User: How does a nanobody grip a site where greasy side chains from helices and strands sit beside loops with exposed backbone and charged residues? The target is a bacterial DUF6036 domain-containing protein.

Target sequence: MELHSIEEIAKVLNAEKIRYIVVGGLAVNAHGYQRFTNDIDLVISLEPDNIRRALYALISIGYNPSVPISPEDFAVAENRATWHEEKSMLVLKLWSDSHRRTPINVFIREPFDFDAEWEKVIYTAMGDVAKIPILSYNALIRMKEEAGREKDLLDISALRKLDPYRS

Starting nanobody: DVQLVESGGGVVQPGGSLRLSCVASGYTLSDYLMGWYRQAPGKEREKVAHITGKWFRIYADSAKGRFTISRDESKNTVYLQMNSLRPEDTAAYYCRAVYQASLDDYWGQGTLVTVSS

Predicted structure:
Amino acid sequence: MELHSIEEIAKVLNAEKIRYIVVGGLAVNAHGYQRFTNDIDLVISLEPDNIRRALYALISIGYNPSVPISPEDFAVAENRATWHEEKSMLVLKLWSDSHRRTPINVFIREPFDFDAEWEKVIYTAMGDVAKIPILSYNALIRMKEEAGREKDLLDISALRKLDPYRS
Amino acid sequence: DVQLVESGGGVVQPGGSLRLSCVASGYTLSDYLMGWYRQAPGKEREKVAHITGKWFRIYADSAKGRFTISRDESKNTVYLQMNSLRPEDTAAYYCRAVYQASLDDYWGQGTLVTVSS
């Protein structure tokens, strides 16, 4: 994962006023636990206009879906439901020859109430980008509890040790 | 062995500015999360800001737009620039370092900031 690639992603999404929340390992890093993470994990508002603008913005900086799914295909809720039910798909992966070390995962279903969590995002600054929306601490913990994999439990343990109110 | 020494506290009028410094010895800043916390009399200690890695900075809502956390690797020093100070910013300010490999934490002894007219 490379800083200039993350900056370009955030710049294009912010310029298009995309409603997106950074989750997963990068969110763990932002909350203070520096463990290895390779992908940028995004939850976006699944309103069709937000989907189209987000995916076309990422395409404009060189990203392509790993499977033959267009932004228009993704914008159709029935398609996303079918991909989840029939193919056990959780994310659409995007990759780029220009950003080979920074693949993107876009969730095809909301893992939380997006509108509620959008009001609670924590903004971080990074390089020249002033505001990158990060999933709140409590929602990040809940999301990892629901996932329940060994790495998620390790992330929860680390994040709880970083709790500023334990003296 | 990690030691943290805060400085830069003092008495200022509302609207004033202070820069706090936290000098670290015996370690490399990049291996640590570095943060500023504060505790007013009778209240719980709370996070003001933290910095991790090269570029992640997070601020408490009370600090956003007024305070800036930064670091100088060459001096092993973390700063908190505090602008537009208010009486409710009055507190003891503590530097915290969290070693990323073990998550052991270390605290400085604190520096007092008083904002009064």
């Amino acid at each position: 994962m490379e800083l200039h690639s993350i900056e370009e992603i955030a710049k294009v999404l912010n310029a298009e006023k995309i409603r997106y929340i950074v989750v997963g390992g990068l969110a763990v890093n932002a909350h203070g636990y520096q463990r290895f993470t390779n992908d940028i994990d995004l939850v976006i508002s699944l309103e069709p206009d937000n989907i189209r603008r987000a995916l076309y913005a990422l395409i404009s900086i060189g990203y392509n879906p790993s499977v033959p799914i267009s932004p228009e295909d993704f914008a159709v809720a029935e398609n996303r439901a079918t991909w989840h039910e029939e193919k056990s798909m959780l994310v659409l992966k995007l990759w780029s020859d220009s950003h080979r070390r920074t693949p993107i995962n876009v969730f095809i279903r909301e893992p939380f109430d997006f509108d509620a969590e959008w009001e609670k995002v924590i903004y971080t600054a990074m390089g020249d980008v002033a505001k990158i929306p990060i999933l709140s601490y409590n929602a990040l913990i809940r999301m990892k509890e629901e996932a329940g994999r060994e790495k998620d439990l390790l992330d929860i343990s680390a994040l709880r040790k970083l709790d500023p109110y334990r003296s | 062995d990690v030691q943290l020494v805060e400085s830069g506290g003092g008495v200022v009028q509302p609207g004033g500015s202070l820069r706090l410094s936290c000098v670290a010895s015996g370690y490399t800043l990049s291996d640590y999360l570095m943060g500023w916390y504060r505790q007013a009399p009778g209240k719980e200690r709370e996070k003001v800001a933290h910095i991790t890695g090269k570029w992640f900075r997070i601020y408490a809502d009370s600090a956003k737009g007024r305070f800036t956390i930064s670091r100088d690797e060459s001096k092993n020093t973390v700063y908190l620039q505090m602008n537009s100070l208010r009486p409710e910013d009055t507190a003891a300010y503590y530097c915290r370092a969290v070693y990323q490999a073990s998550l052991d934490d270390y605290w400085g002894q604190g520096t007092l900031v008083t904002v009064s007219s």

Expert: It has to cover the nonpolar surface without leaving buried polar groups unpaired. All structures and binding effects here are model predictions, not experimental findings. Numbering runs sequentially along each chain, with no antibody scheme. Edits are always in the binder, made on the best design so far, the incumbent.

User: If we make G53L, R57I and V98W, do we lose affinity?

Expert: Yes, predicted affinity falls. L53 settles against target Q34, I57 keeps the backbone hydrogen bond to target T124, and W98 adds one to target L162. However, binder T52 loses target G32 and Q34, and binder Q100 loses its bond to G32. The added bulk may crowd that loop.

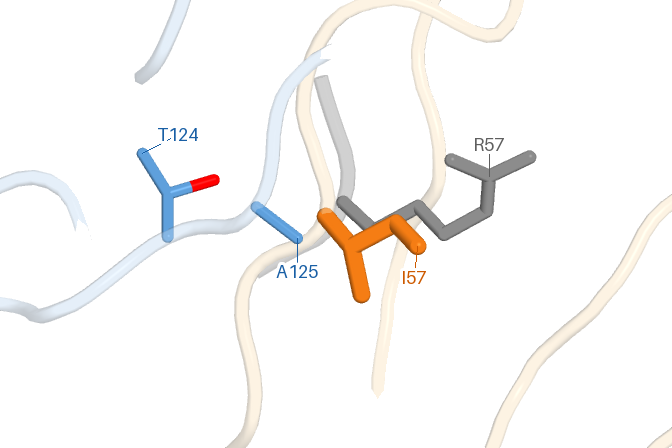
R57I beside target T124 and A125, with the old side chain gray, the new one orange and target residues blue. The close-ups each come from a single predicted structure, whose polar contacts are dashed; a bond that most other predictions lack is treated as absent in the text.

User: I'm deciding whether to order F56E, R57H, V98M. Better or worse than the incumbent?

Expert: Much worse, by prediction, with no reliable placement on the target. In CDR2, F56 lies against target L26, N29, A30, T124 and M126. Burying a carboxylate there is probably costly, though the other edits may contribute.

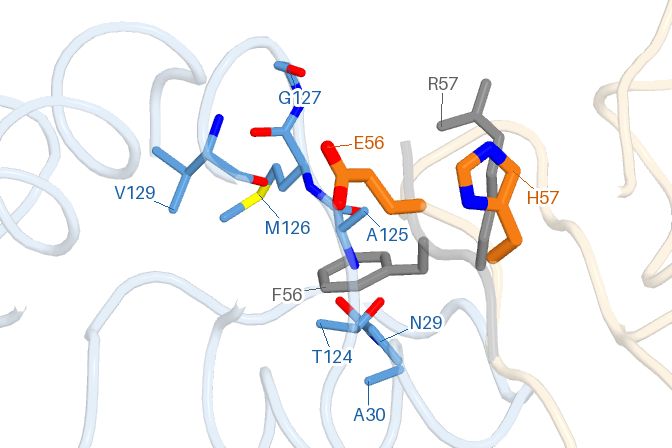
F56E and R57H laid onto the earlier pose, near target N29, A30, T124 and M126.

User: Indicate whether W55F, F56W and I58Y raise, lower or preserve binding.

Expert: They raise predicted binding, making this the incumbent. W56 keeps the phenylalanine's partners and reaches target I132 and I134, suggesting the larger ring fills the hydrophobic patch better. F55 gives up target I6 but bonds backbone to backbone with target G127. Y58 keeps target I122 and loses A30. Binder R57 moves its backbone bond from target T124 to A125.

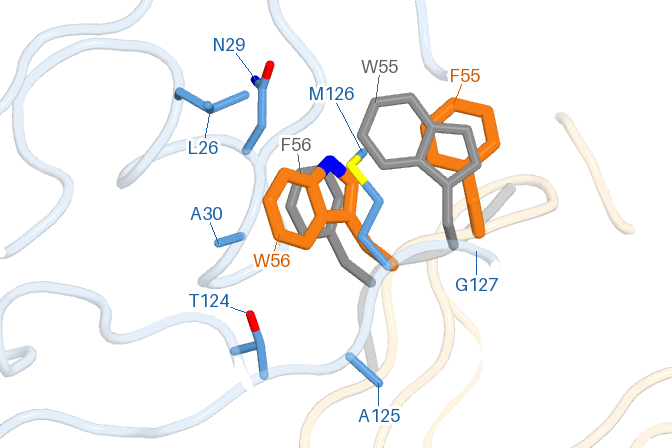
F56W and W55F near target L26, A30, M126 and G127.

User: Is the H50Y, T52Y variant a poorer binder?

Expert: Yes, far poorer in the model, which cannot place it with confidence. H50 only grazes target A30, H31 and G32, while T52 rests on target Q34. There may be no room for two tyrosines so near that stretch.

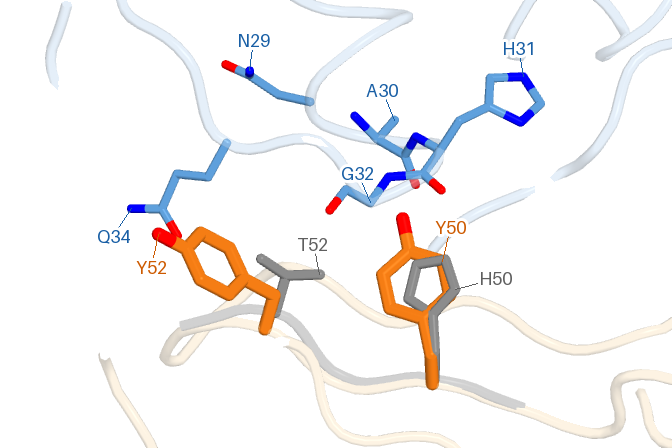
H50Y and T52Y laid onto the earlier pose, beside target A30, H31, G32 and Q34.

User: So if I introduce H50W and V98G, does binding go down?

Expert: Yes, predicted binding drops sharply. The pose shifts, and W50 finds no lasting partner. Glycine removes the CDR3 side chain that covers target L162, and binder R96 and Q100 lose their bonds to the backbone of target L162 and G32, respectively. Either edit could be responsible.

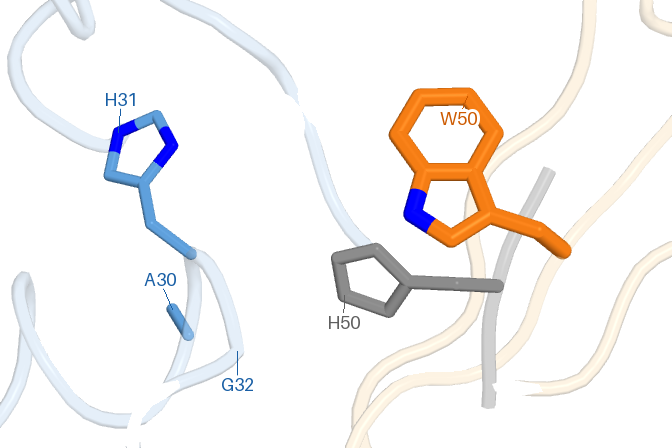
H50W near target A30, H31 and G32.

User: Judge W56F with Y58I: does binding drop?

Expert: Yes, it is expected to drop. I58 regains target A30, but F56 cannot reach target I132 and I134. Since F55 stays, this suggests the earlier gain owes something to W56, Y58 or both.

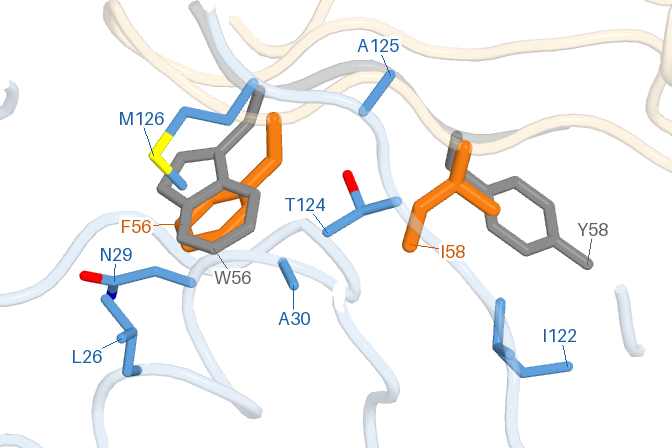
W56F and Y58I near target L26, A30, I122 and M126.

User: If we make L103I and D104Q, do we lose affinity?

Expert: Yes, predicted affinity falls steeply. Like the leucine, I103 touches target Y33, A158 and K161. D104 only brushes K161, and Q104 has no consistent partner. Losing a negative charge near lysine might matter, but the contacts don't explain so large a fall.

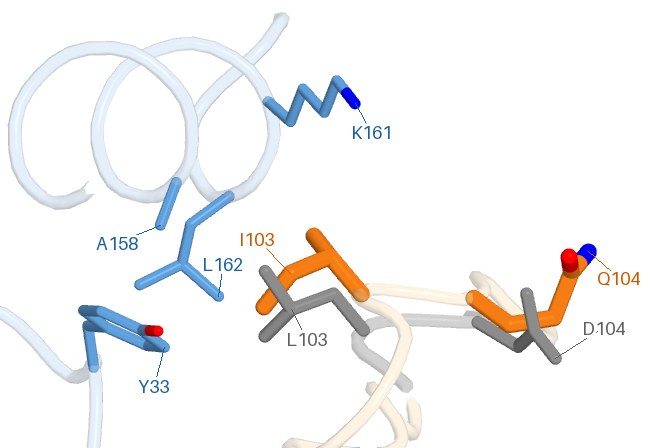
L103I and D104Q near target Y33, A158 and K161.

User: Would W56E with Q100L be a better or worse one to order?

Expert: Far worse, as modelled, with no dependable pose. Leucine cannot make Q100's side-chain bonds to the backbone of target G32 and Q34. Glutamate again puts charge in the hydrophobic patch, and both designs carrying it fare badly, although neither isolates it.

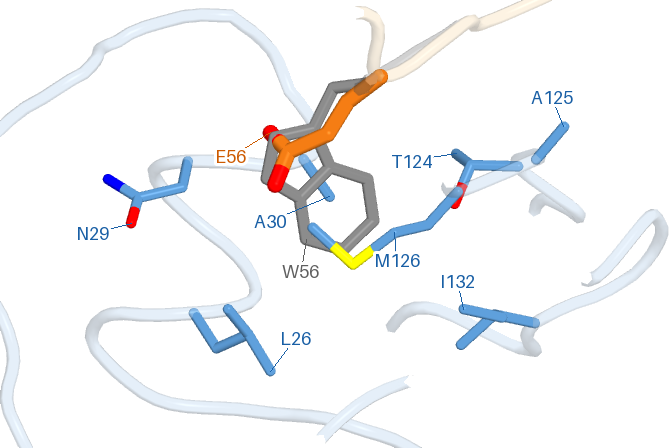
W56E laid onto the earlier pose, near target L26, A30, M126 and I132.

User: Do R57L and Y58F raise, lower or preserve binding?

Expert: They preserve predicted binding, so the incumbent stays. L57 keeps the main-chain bond to target A125, which needs no particular side chain, and also leans on that residue. F58 still covers target I122, so the tyrosine hydroxyl seems dispensable here.

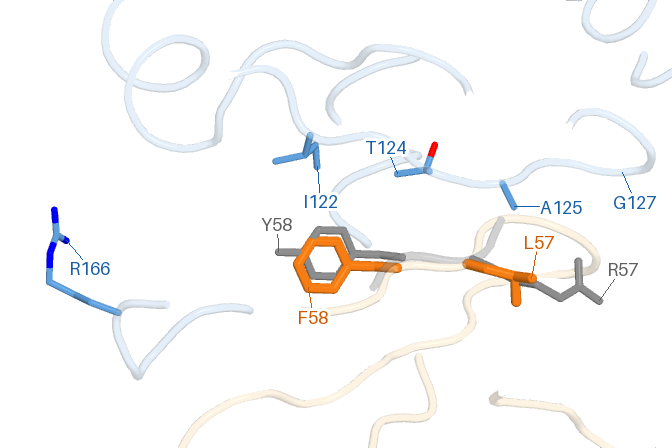
R57L and Y58F near target I122 and A125.

User: Is F55I, W56F a poorer binder than the incumbent?

Expert: Yes, it is predicted to be poorer. I55 keeps target M126 but loses L3 and the bond to G127. F56 once more falls short of target I132 and I134, which strengthens the case for tryptophan.

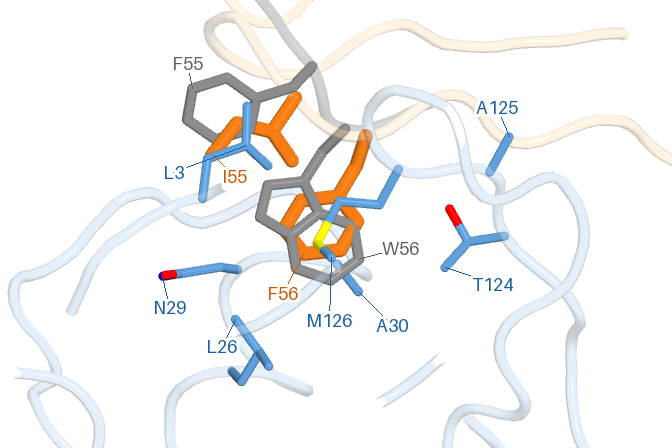
W56F and F55I near target L3, L26, A30 and M126.

User: So if I introduce F55G and Q100T, does binding go down?

Expert: No, predicted binding goes up, and this becomes the incumbent. G55 gives up the packing on target L3 and M126 and the bond to G127. T100 still touches target Q34 but loses glutamine's hydrogen bonds. Meanwhile, binder T52 and the K54 backbone gain bonds to Q34. Glycine may let CDR2 settle closer to it, though neither edit is tested alone.

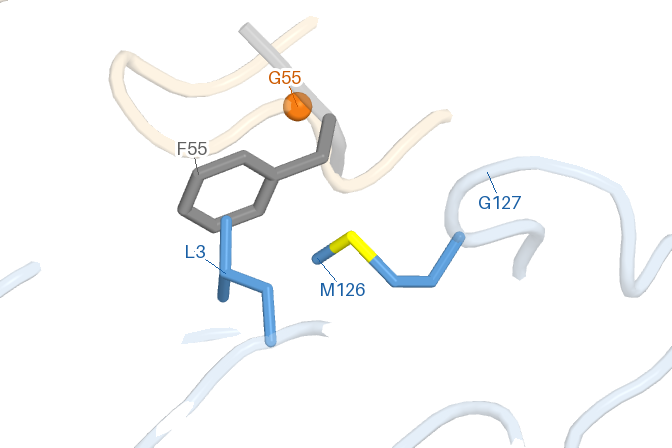
F55G near target L3, M126 and G127.

User: Judge R57Y with V98I: does binding drop?

Expert: Yes, heavily in the prediction, and no convincing pose emerges. In the incumbent, R57 bonds to the backbone of both target A125 and G127, and V98 sits on target L162. Tyrosine may fit badly along that backbone, or isoleucine may crowd L162. The cause is unresolved.

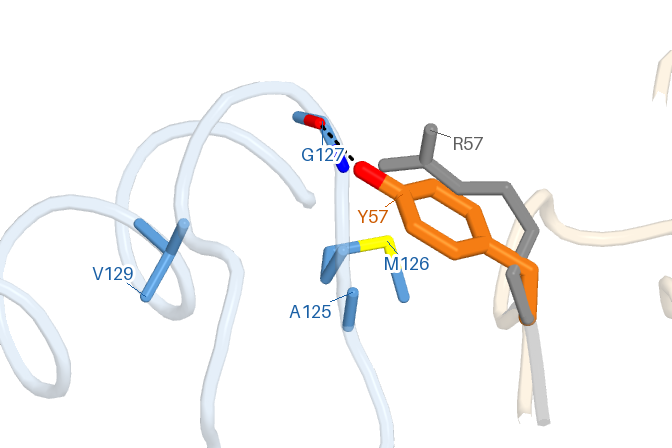
R57Y near target A125, M126 and G127.

User: If we make L33W and G53S, do we lose affinity?

Expert: Yes, a great deal of predicted affinity. In CDR1, W33 extends from target G32 to L162 and P164. But S53 lacks glycine's backbone bond to target Q34, and binder K54 loses its bond there too. The turn may need glycine, or tryptophan may be too large.

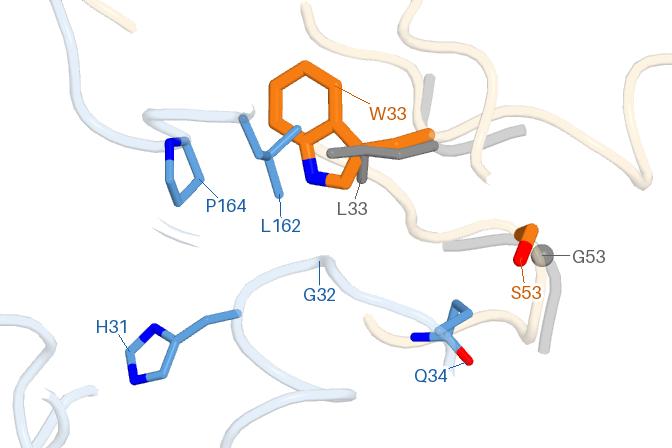
L33W and G53S near target G32, Q34, L162 and P164.

User: Should I order G53T, G55S, V98D? Does it bind better or worse?

Expert: Much worse, the model predicts, with no trustworthy pose. Replacing both glycines may restrict the CDR2 turn beside target Q34, while aspartate puts charge where valine covers target L162. Either could hurt.

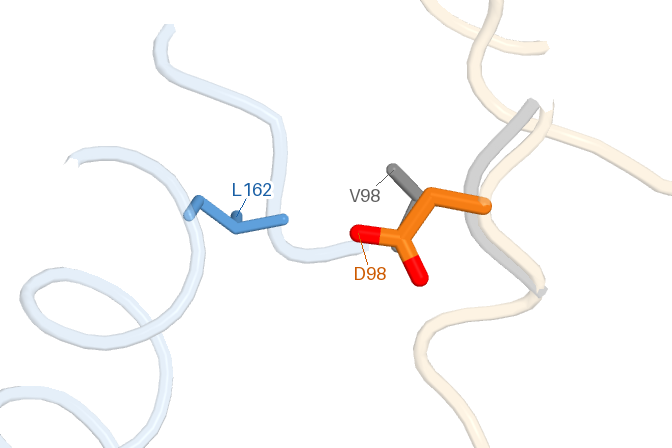
V98D near target L162.

User: Indicate whether L33F and K54S raise, lower or preserve binding.

Expert: They raise computed binding, and both carry forward in a new incumbent. F33 adds target L162 and P164 to G32, as tryptophan does, but this time binder G53 is intact. S54 hydrogen-bonds to target Q34, replacing lysine's backbone bond and packing. Framework Y37 and R45 gain contact with target R166 and S167, respectively, although binder H50 and T52 lose hydrogen bonds. Broader nonpolar coverage plausibly helps, but the edits share the credit.

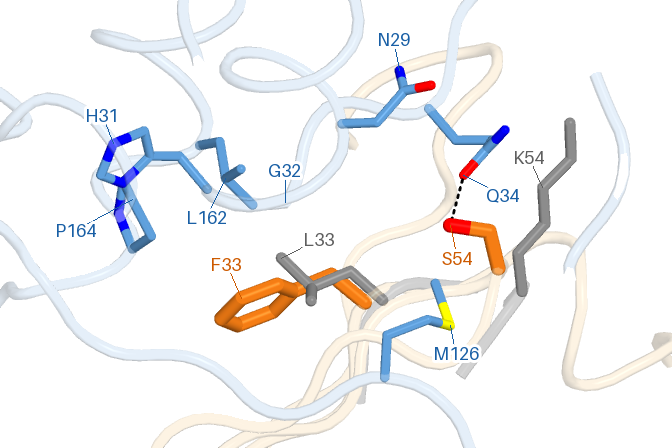
L33F and K54S near target G32, Q34, L162 and P164.

User: Is T52S, S54T, L103Y a poorer binder?

Expert: Yes, predicted to be much poorer. S52 merely skims target G32, where threonine packs. T54 bonds to target Q34 through its backbone, and Y103 adds target Y33 to A158 and K161. Yet binder F33 loses target P164 and binder Y37 loses target R166, so the new ring may unseat that side.

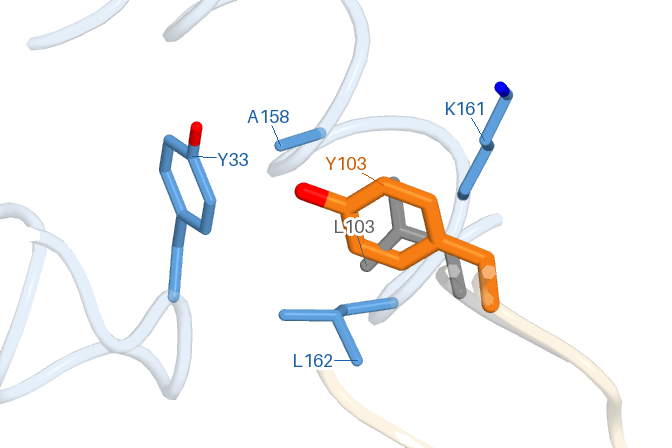
L103Y near target Y33, A158 and K161.

User: So if I introduce R96L and L103P, does binding go down?

Expert: Yes, modelled binding drops a long way. L96 touches target P164 and removes a like charge near target R166, but cannot make arginine's bonds to the backbone of target L162 and D163. P103 loses leucine's hold on target A158 and K161. Both losses probably matter.

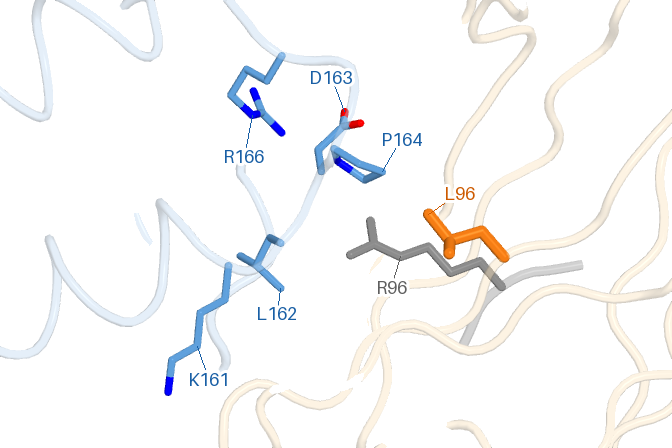
R96L near target L162, D163, P164 and R166.

User: Which design comes out best, and what does this target want?

Expert: The best carries L33F, K54S, W55G, F56W, I58Y and Q100T. It has a confidently modelled interface and is predicted to bind far better than the start.

Final nanobody: DVQLVESGGGVVQPGGSLRLSCVASGYTLSDYFMGWYRQAPGKEREKVAHITGSGWRYYADSAKGRFTISRDESKNTVYLQMNSLRPEDTAAYYCRAVYTASLDDYWGQGTLVTVSS

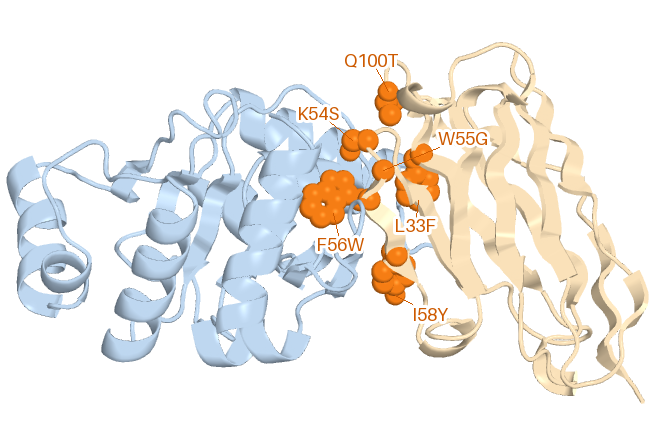
The final complex, with the target pale blue, the binder pale orange and side chains that differ from the start as orange spheres.

The predictions favor tryptophan at binder 56, filling the patch around target L26, M126, I132 and I134, with an aromatic at 58 over target I122. They favor binder F33 and V98 against target L162, and binder L103 against target A158 and K161.

On the polar side, they favor a compact CDR2 turn of T52, G53, S54 and G55 beside target G32 and Q34, with binder T100 nearby. Binder 57 pairs with target A125 through its backbone, using arginine or, in an earlier design, leucine. Binder R96 bonds to the backbone of target L162 and D163, while framework residues and binder D105 hold the target's tail, the latter by a salt bridge to R166.

They disfavor acids at binder 56 or 98, large aromatics at 50 or 52, and replacing G53, V98 or L103. These edits all come in combinations, so each warning is an inference.